Edits to a minibinder against a RidA family protein

Target, a RidA family protein from Pseudomonadota: MTRFKLTAPGSWGEKSAKNYSYSMVMEVDGRVELSGQGGWNPDTLDFPVGVPIEAEINQAFDNVAFMLRQIGLDWTNVAHVNSYHTLEPDGTILAATAEMARQFRKRMPDHKPIWTCLGVAVLGDPKMHVEIRVTAFRV

Starting minibinder, 81 residues: EPELLKKLSEEEKEIGVRILKKFMKDAPKGTAEGIYEGLTDEEKALVSKVAALAGIKDPVDAAKKLNKVIYEYARDSDLLQ

Folding the sequences together gives this model.
């Protein structure tokens, strides 16, 4: 028997497993890793255009929350965040990092996760400007 | 950009919320240009006002600027529900 459990819950979890052969959730001994979550519309699975990066990041945080809820967790269980951002027209990710911090304060008012934040040339879909990878713990 | 928000009436802020909702709702299947072209004359007039106030030549870029200002105004309320 393997030590890890893999699941692909929800509509985009099922789509990812079927179409791309990967899972959304890995769990081992109460440590939970999520595949990266973007700011896709949860109903259509496509991405906003012409909206501010802050709105896309807010949606990505909601999508993380949704995926965590599928396994009985929420943002208060998150201890480690990796985030990946494409550049804004000013050549920076400064607006994105500011919104990430705002979301951390909103979703995790009682703790501060560890965080690595990177600018990247492109993400998996060209409409995508943020991807968030979290590690959570049941206890 | 708080100064740009101050130059909008309450009615114009309501129009701005409608515009932002169209971008948020229609964006999965559209382009920013296509969504802009589908705005009503009243909505486009607000975008033109923002373009003038912000010194922006491209009306699609002005709509994006308006969306950012309106999002910051409305993000903690039920207006974007």
């Amino acid at each position: 028997m393997t030590r890890f459990k893999l699941t692909a819950p929800g509509s985009w979890g099922e789509k990812s497993a079927k179409n791309y052969s990967y899972s959304m959730v890995m769990e081992v001994d109460g440590r939970v890793e999520l595949s990266g979550q973007g700011g896709w519309n949860p109903d259509t699975l496509d991405f906003p255009v012409g909206v501010p990066i802050e709105a896309e990041i807010n949606q990505a945080f909601d999508n993380v929350a949704f995926m965590l809820r599928q396994i009985g967790l929420d943002w208060t269980n998150v201890a480690h965040v990796n985030s990946y951002h494409t550049l804004e027209p000013d050549g920076t990710i400064l607006a994105a990092t500011a919104e990430m911090a705002r979301q951390f304060r909103k979703r995790m008012p009682d703790h501060k996760p560890i965080w690595t934040c990177l600018g990247v040339a492109v993400l998996g879909d060209p409409k995508m400007h943020v991807e968030i990878r979290v590690t959570a713990f049941r206890v | 950009e708080p100064e740009l928000l101050k130059k909008l009436s309450e009615e114009e802020k309501e129009i701005g919320v409608r515009i932002l909702k169209k971008f948020m709702k229609d964006a999965p299947k559209g382009t920013a240009e296509g969504i802009y072209e589908g705005l009503t004359d009243e909505e486009k007039a607000l975008v033109s006002k923002v373009a003038a106030l912000a010194g922006i030549k491209d009306p699609v870029d002005a709509a994006k600027k308006l969306n950012k200002v309106i999002y910051e105004y409305a993000r903690d309320s039920d207006l974007l529900q």

The site comprised a target loop, including T44, D46 and the largely nonpolar stretch from P48 to P52, and a helical surface bearing E54, A55, E99 and R102. Binder F23, in helix 2, and A27 and P28, in the following loop, lay against the target loop. From binder helix 5, N67 hydrogen-bonded to the backbone of target G50, and Y71 rested on target P52, E54 and A55. Binder K68, R75 and D76 formed salt bridges with target E54, E99 and R102, respectively.

All structures were predicted, and the binding outcomes were computed from them rather than measured. Each variant was made from, and compared with, the best design so far, called the template.

1. K64H replaced a helix 5 lysine that lay against target G50. The edit was likely a large setback, and the starting design remained the template. The variant could not be placed reliably on the target. The shorter, stiffer histidine may have fitted poorly where lysine's flexible chain had met the loop.

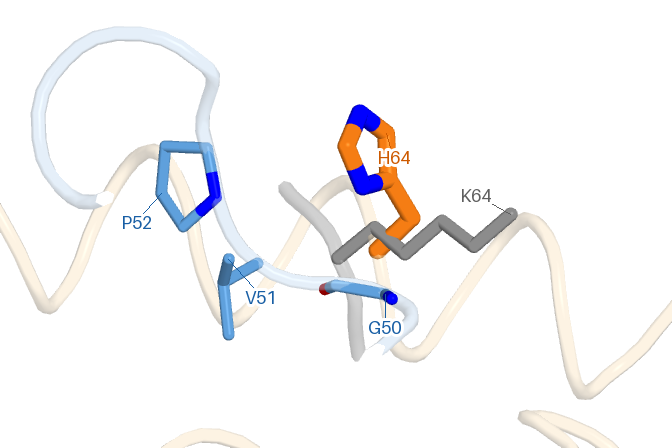
K64H beside target G50, V51 and P52, with the old side chain in gray, the new one in orange and target residues in blue. Each close-up shows one of several predicted models, with close polar atoms joined by dashes; only those that persist from model to model count as bonds in the text.

2. P2E/E10P/I35V changed two positions without steady target contact, in helices 1 and 2, and a helix 3 isoleucine that grazed target V49. Our model suggested that the edits had little effect on recognition, and they were not kept. V35 still grazed V49. Binder D26 gained a hydrogen bond and packing with target T44, while A27 lost contact with target P48 and V49, and P28 with target D46. These shifts may have offset one another.

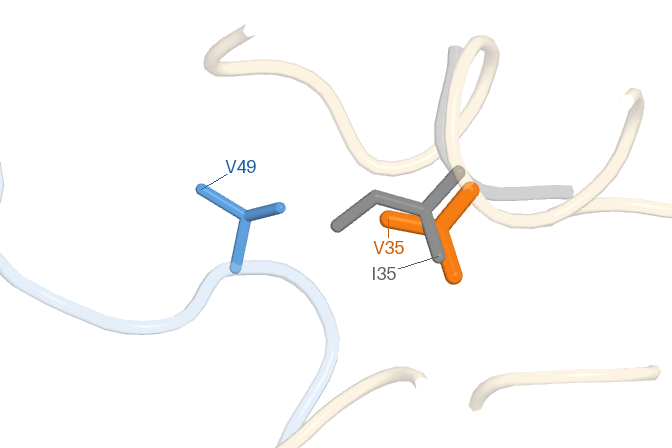
I35V beside target V49.

3. P28S/D76E replaced a loop proline resting on target T44 and D46, and the aspartate paired with target R102. The edits left the binder's predicted hold tighter, and the variant became the template. Neither new residue made steady contact, and binder A27 lost its packing against target V49, so the contacts did not explain the gain.

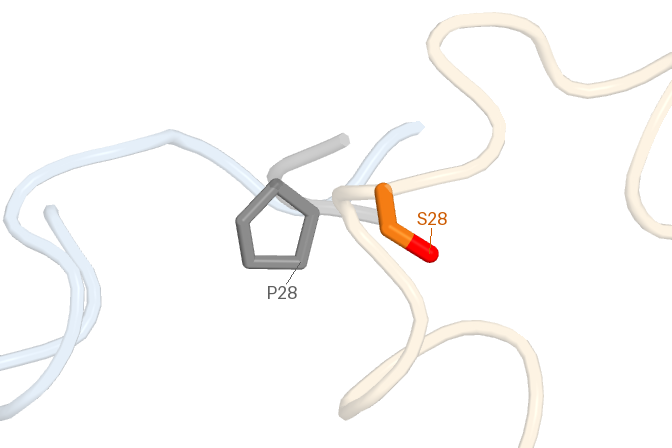
P28S, with the old binder laid onto the new pose and no target residue close enough to be drawn.

4. L20Y changed a helix 2 leucine that only just reached target P52. It was likely a wash and was set aside. Y20 lay against target A55, and binder M24 gained contact with target P48, but the added packing apparently brought no net benefit on this template.

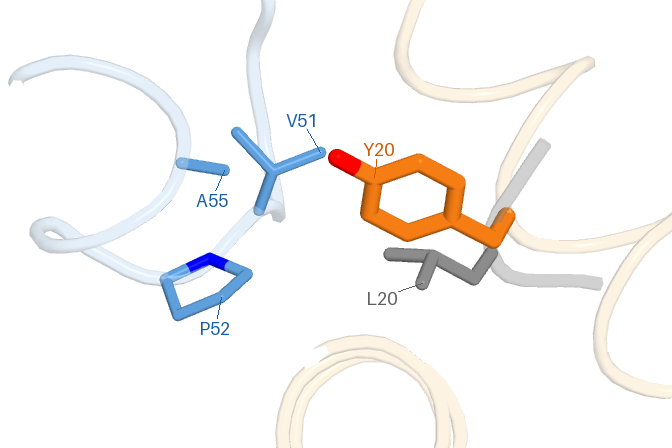
L20Y with target V51, P52 and A55.

5. M24A/K25I/G30M altered a helix 2 methionine resting on target V51, a loop lysine with no steady contact and a loop glycine that skimmed target V49. Our model suggested that the edits enhanced recognition, and all three were carried forward. A24 lightly touched target P48 and V51, and M30 still skimmed V49. New backbone-to-backbone hydrogen bonds joined binder I25 to target V49, and binder F23 to target V49 and G50. Binder D26 gained a hydrogen bond to target N41, while K64 eased away from target G50. A smaller residue at 24 and a β-branched one at 25 may have let the two backbones pair, although no edit was tested alone.

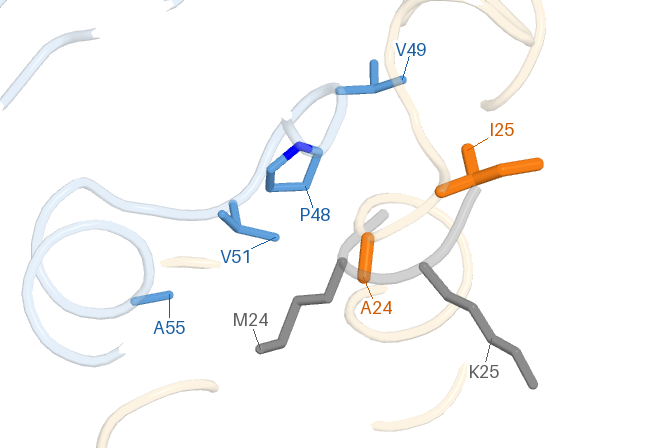
M24A/K25I with target P48, V49, V51 and A55.

6. A32V enlarged a helix 3 alanine in marginal contact with target V49. It left the modelled hold far looser and was dropped. V32 packed against V49, and binder D26 lost its bond to target N41. These modest changes hardly explained so large a loss, though the branched side chain may have crowded the target loop.

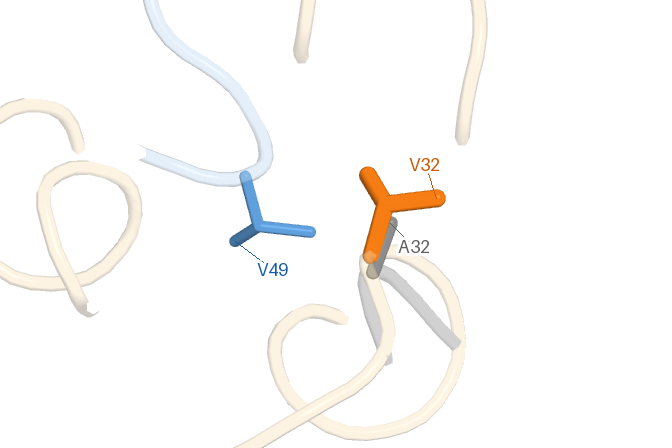
A32V beside target V49.

7. L20I/D26S/R75Q touched both parts of the interface. L20 had grazed target V51 and P52, and D26 had hydrogen-bonded to target N41 and T44 while lying against D46. R75 had paired with target E99 and leaned on R102. The combination was likely a large setback, and the template stood. No reliable complex emerged. Losing the polar contacts of D26 or R75 was a plausible cause, but the edits could not be separated.

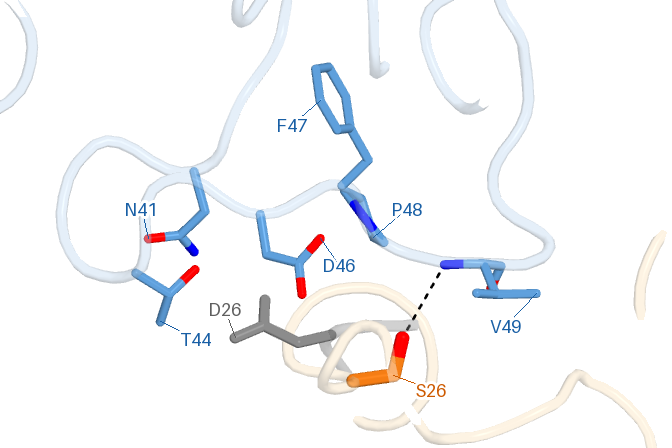
D26S with target N41, T44 and D46 through V49.

8. D26V changed only the loop aspartate, which bonded to target N41 and T44 but sat near the like charge of target D46. Our model suggested that the edit greatly hindered recognition, and it was discarded. V26 packed against target N41, D46, F47 and P48, and binder K64 returned to target G50, but F23 and I25 lost their backbone bonds to the target. Aspartate's hydrogen bonding probably positioned the loop in a way that nonpolar packing could not.

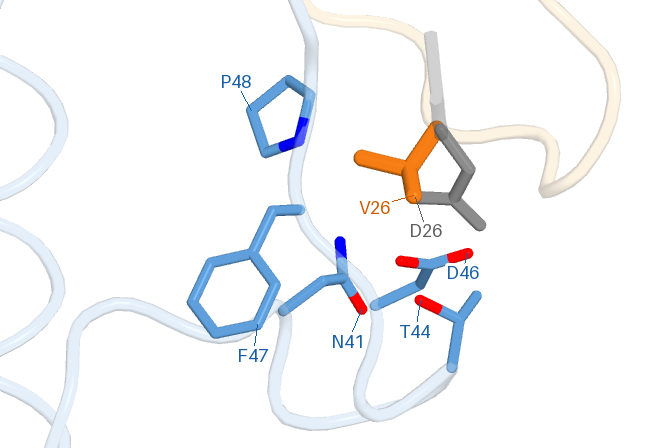
D26V with target N41, T44, D46, F47 and P48.

9. S28D replaced a loop serine that, in the current template, made backbone and side-chain hydrogen bonds with target D46. The predicted hold became far looser, so serine was retained. D28 made neither bond and placed its negative charge near D46, and binder D26 lost its bond to target N41. Exchanging a hydrogen-bond donor for a repelling carboxylate was the likely cause.

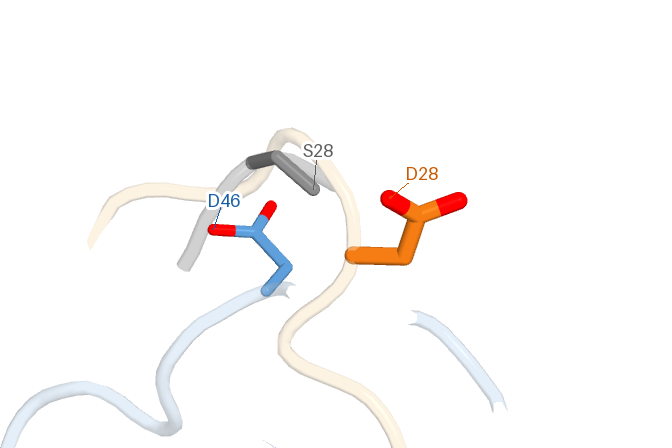
S28D near target D46, with the old binder laid onto the new pose.

10. A24L/A27R/S48R enlarged three side chains. A24 had brushed target P48 and V51, while A27 had shared a backbone bond with target F47 and nestled against V49 and K127. Binder S48, in helix 4, had no steady contact. The edits were likely a large setback and were not adopted. L24 packed against target V51 and K64 against target G50, but neither arginine engaged the target, and the backbone bonds of F23 and I25 disappeared. Bulk at 24 or 27 may have held the backbones apart.

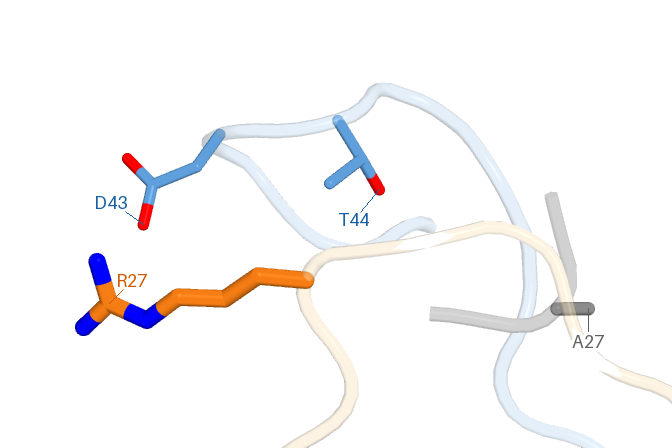
A27R near target D43 and T44, with the old binder laid onto the new pose.

11. L20Y was applied to the current template, in which the leucine grazed target V51 and P52. Our model suggested that it enhanced recognition, and the variant became the template. Y20 packed against both residues, although binder D26 lost its bond to target N41. The same edit had been neutral in variant 4, where the ring met target A55. The intervening edits, perhaps by removing the methionine from target V51, may have opened a better seat for it.

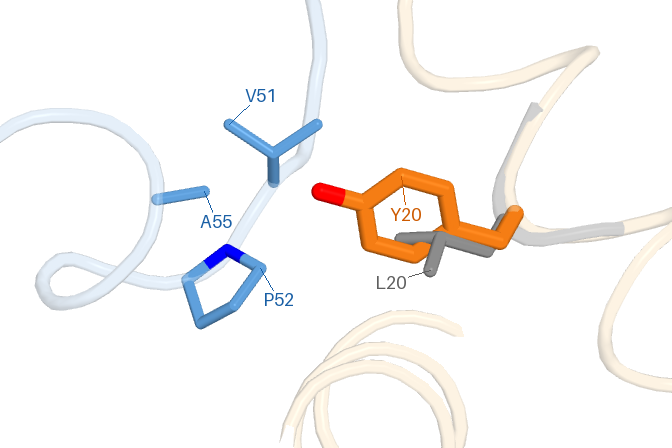
L20Y beside target V51, P52 and A55.

12. I25L exchanged isomers at the loop residue whose backbone bonded to target V49. It left the computed hold far looser, and isoleucine stayed. The prediction gave no dependable binding arrangement. Because the original contact ran through the backbone, isoleucine's β-branching may have mattered by favoring an extended conformation suited to pairing.

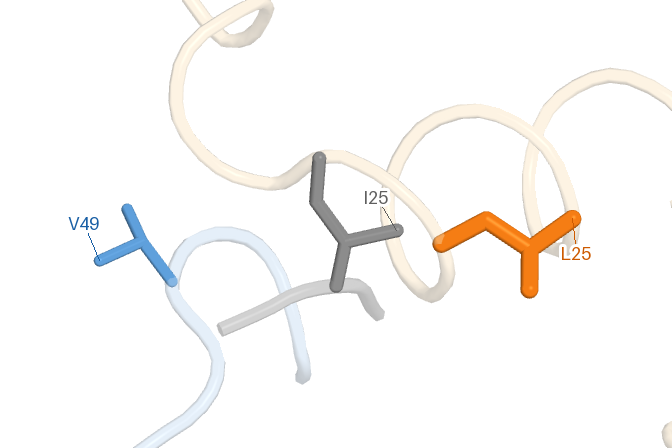
I25L beside target V49.

13. A27G/R75I removed the methyl group of the alanine contacting target F47, V49 and K127, and replaced the arginine contacting target E99 and R102. The pair was likely a large setback and was rejected. The binder could not be positioned with confidence. Glycine may have loosened the loop, and isoleucine could not form a salt bridge, but their shares in the loss were unknown.

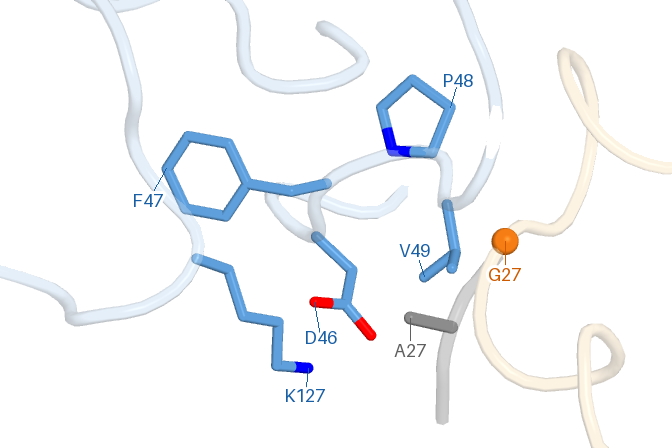
A27G with target D46 through V49 and K127.

14. Y20L/R75K reverted the tyrosine resting on target V51 and P52, and substituted lysine for the arginine paired with target E99. Our model suggested much poorer recognition, so the template was unchanged. L20 merely grazed V51 and P52. K75 kept the salt bridge and the packing against target R102, while binder E72 came near the like charge of target E99. Losing the ring probably contributed, given variant 11, and lysine may have added to the cost.

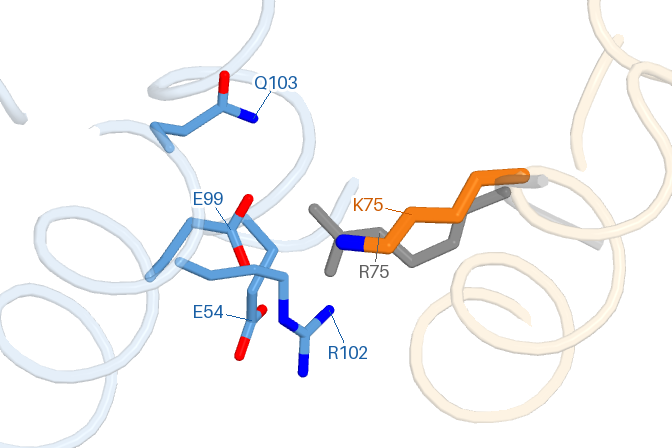
R75K with target E54, E99, R102 and Q103.

15. D26E/R75K preserved the charges of the aspartate bonded to target T44 and the arginine paired with target E99. The edits left the predicted hold far looser and were not kept. E26 made no steady contact, and K75 lacked the salt bridge while remaining near positively charged target R102. Binder K64 regained target G50, but the backbone bonds from F23 to target G50 and from I25 to target V49 were lost, as was Y20's packing against target P52. Charge alone appeared insufficient at one or both positions.

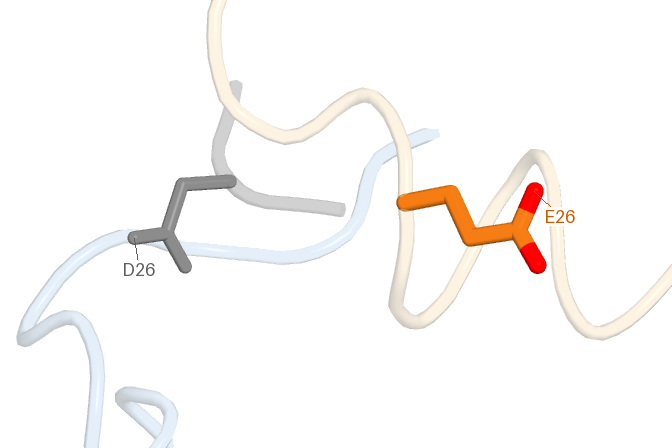
D26E, with the old binder laid onto the new pose and no target residue near enough to be drawn.

16. D26N/I35Y/Y71I changed the aspartate bonded to target T44, an isoleucine now packed against target V49, and the tyrosine covering target P52, E54 and A55. The set was likely a large setback and was dropped. No trustworthy complex was obtained. Altered loop bonding, crowding near V49 and loss of the broad aromatic contact were all possible causes.

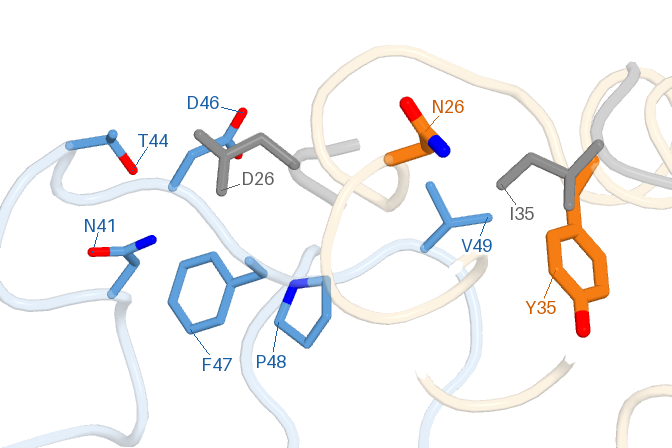
D26N/I35Y with target N41, T44 and D46 through V49, the variant laid onto the earlier design's pose.

17. G34A added a methyl group at a helix 3 position with no steady target contact. Our model suggested that recognition was essentially unaffected, and the template was retained. A34 also stayed clear of the target, though binder K64 gained packing against target G50. The position probably tolerated the edit because it lay outside the interface.

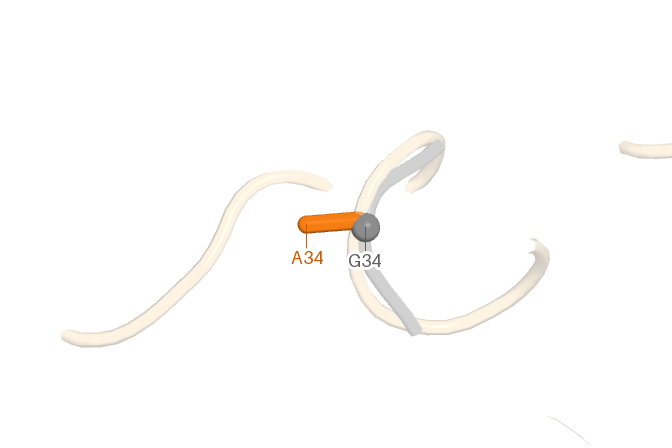
G34A, with no target residue close enough to be drawn.

18. F23W/K64T replaced the phenylalanine that rested on target G50 and shared backbone bonds with V49 and G50, along with a lysine that just reached G50. The expected hold became far looser, and neither edit was kept. The variant had no reliable placement. The larger ring may have disrupted backbone pairing, but variant 1 suggested that position 64 was also sensitive.

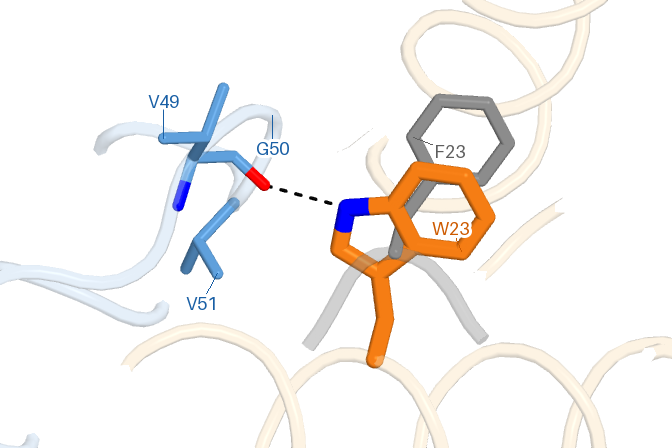
F23W with target V49, G50 and V51.

19. I25W/S28R enlarged the loop residues that hydrogen-bonded to target V49 and D46, respectively. The edits were likely a large setback and were discarded. W25 packed against target N41, P48 and Q59, and M30 against target G50, but R28 found no steady partner despite its opposite charge to D46. The backbone bonds at 23 and 25 were lost, together with Y20's contact with target P52. As in variant 8, new packing apparently failed to compensate for lost pairing.

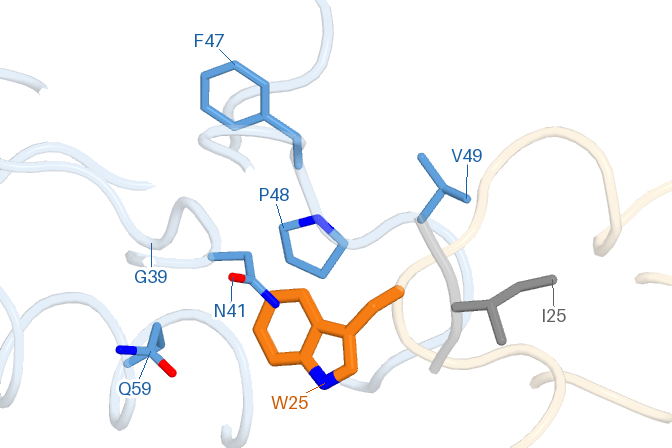
I25W with target G39, N41, F47, P48, V49 and Q59.

The best design was variant 11, which carried L20Y/M24A/K25I/P28S/G30M/D76E. It was predicted to bind far better than the starting design, and its interface was modelled with confidence.

Final sequence: EPELLKKLSEEEKEIGVRIYKKFAIDASKMTAEGIYEGLTDEEKALVSKVAALAGIKDPVDAAKKLNKVIYEYARESDLLQ

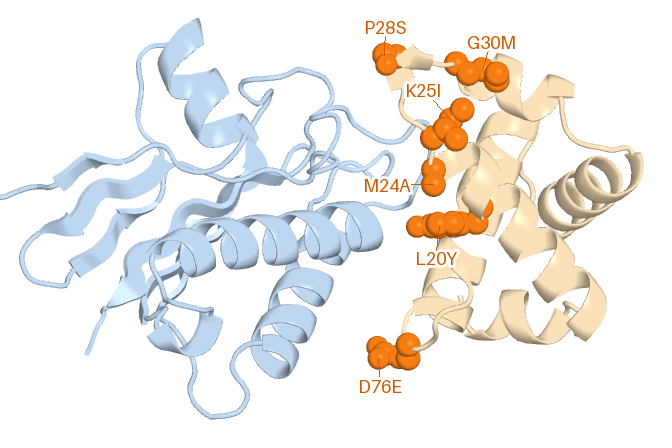
The whole final complex, with the target in pale blue, the binder in pale orange and side chains that differ from the start as orange spheres.

The predictions favored a binder that paired its backbone with the target loop, through F23 to target V49 and G50, I25 to target V49, and A27 to target F47. The preferred side chains there were a β-branched isoleucine at 25, an aspartate at 26 bonding to target T44, and a small hydrogen-bond donor, serine, at 28 facing target D46. Phenylalanine at 23 and alanines at 24 and 27 also appeared suitable, although that evidence came from combined edits. Once the backbones were paired, an aromatic tyrosine at 20 was favored against target V51 and P52, while nonpolar I35 covered target V49.

Across the rest of the site, the best design kept N67 bonded to the backbone of target G50 and the ring of Y71 on target P52, E54 and A55. Binder K68, R75 and E76 supplied opposite charges to target E54, E99 and R102, though none of these positions was tested alone. The predictions disfavored negative charge at 28, valine at 26 or 32, histidine at 64 and even leucine at 25, as well as every combination that replaced R75. Above all, they argued against gaining side-chain packing at the expense of backbone hydrogen bonds to the target loop.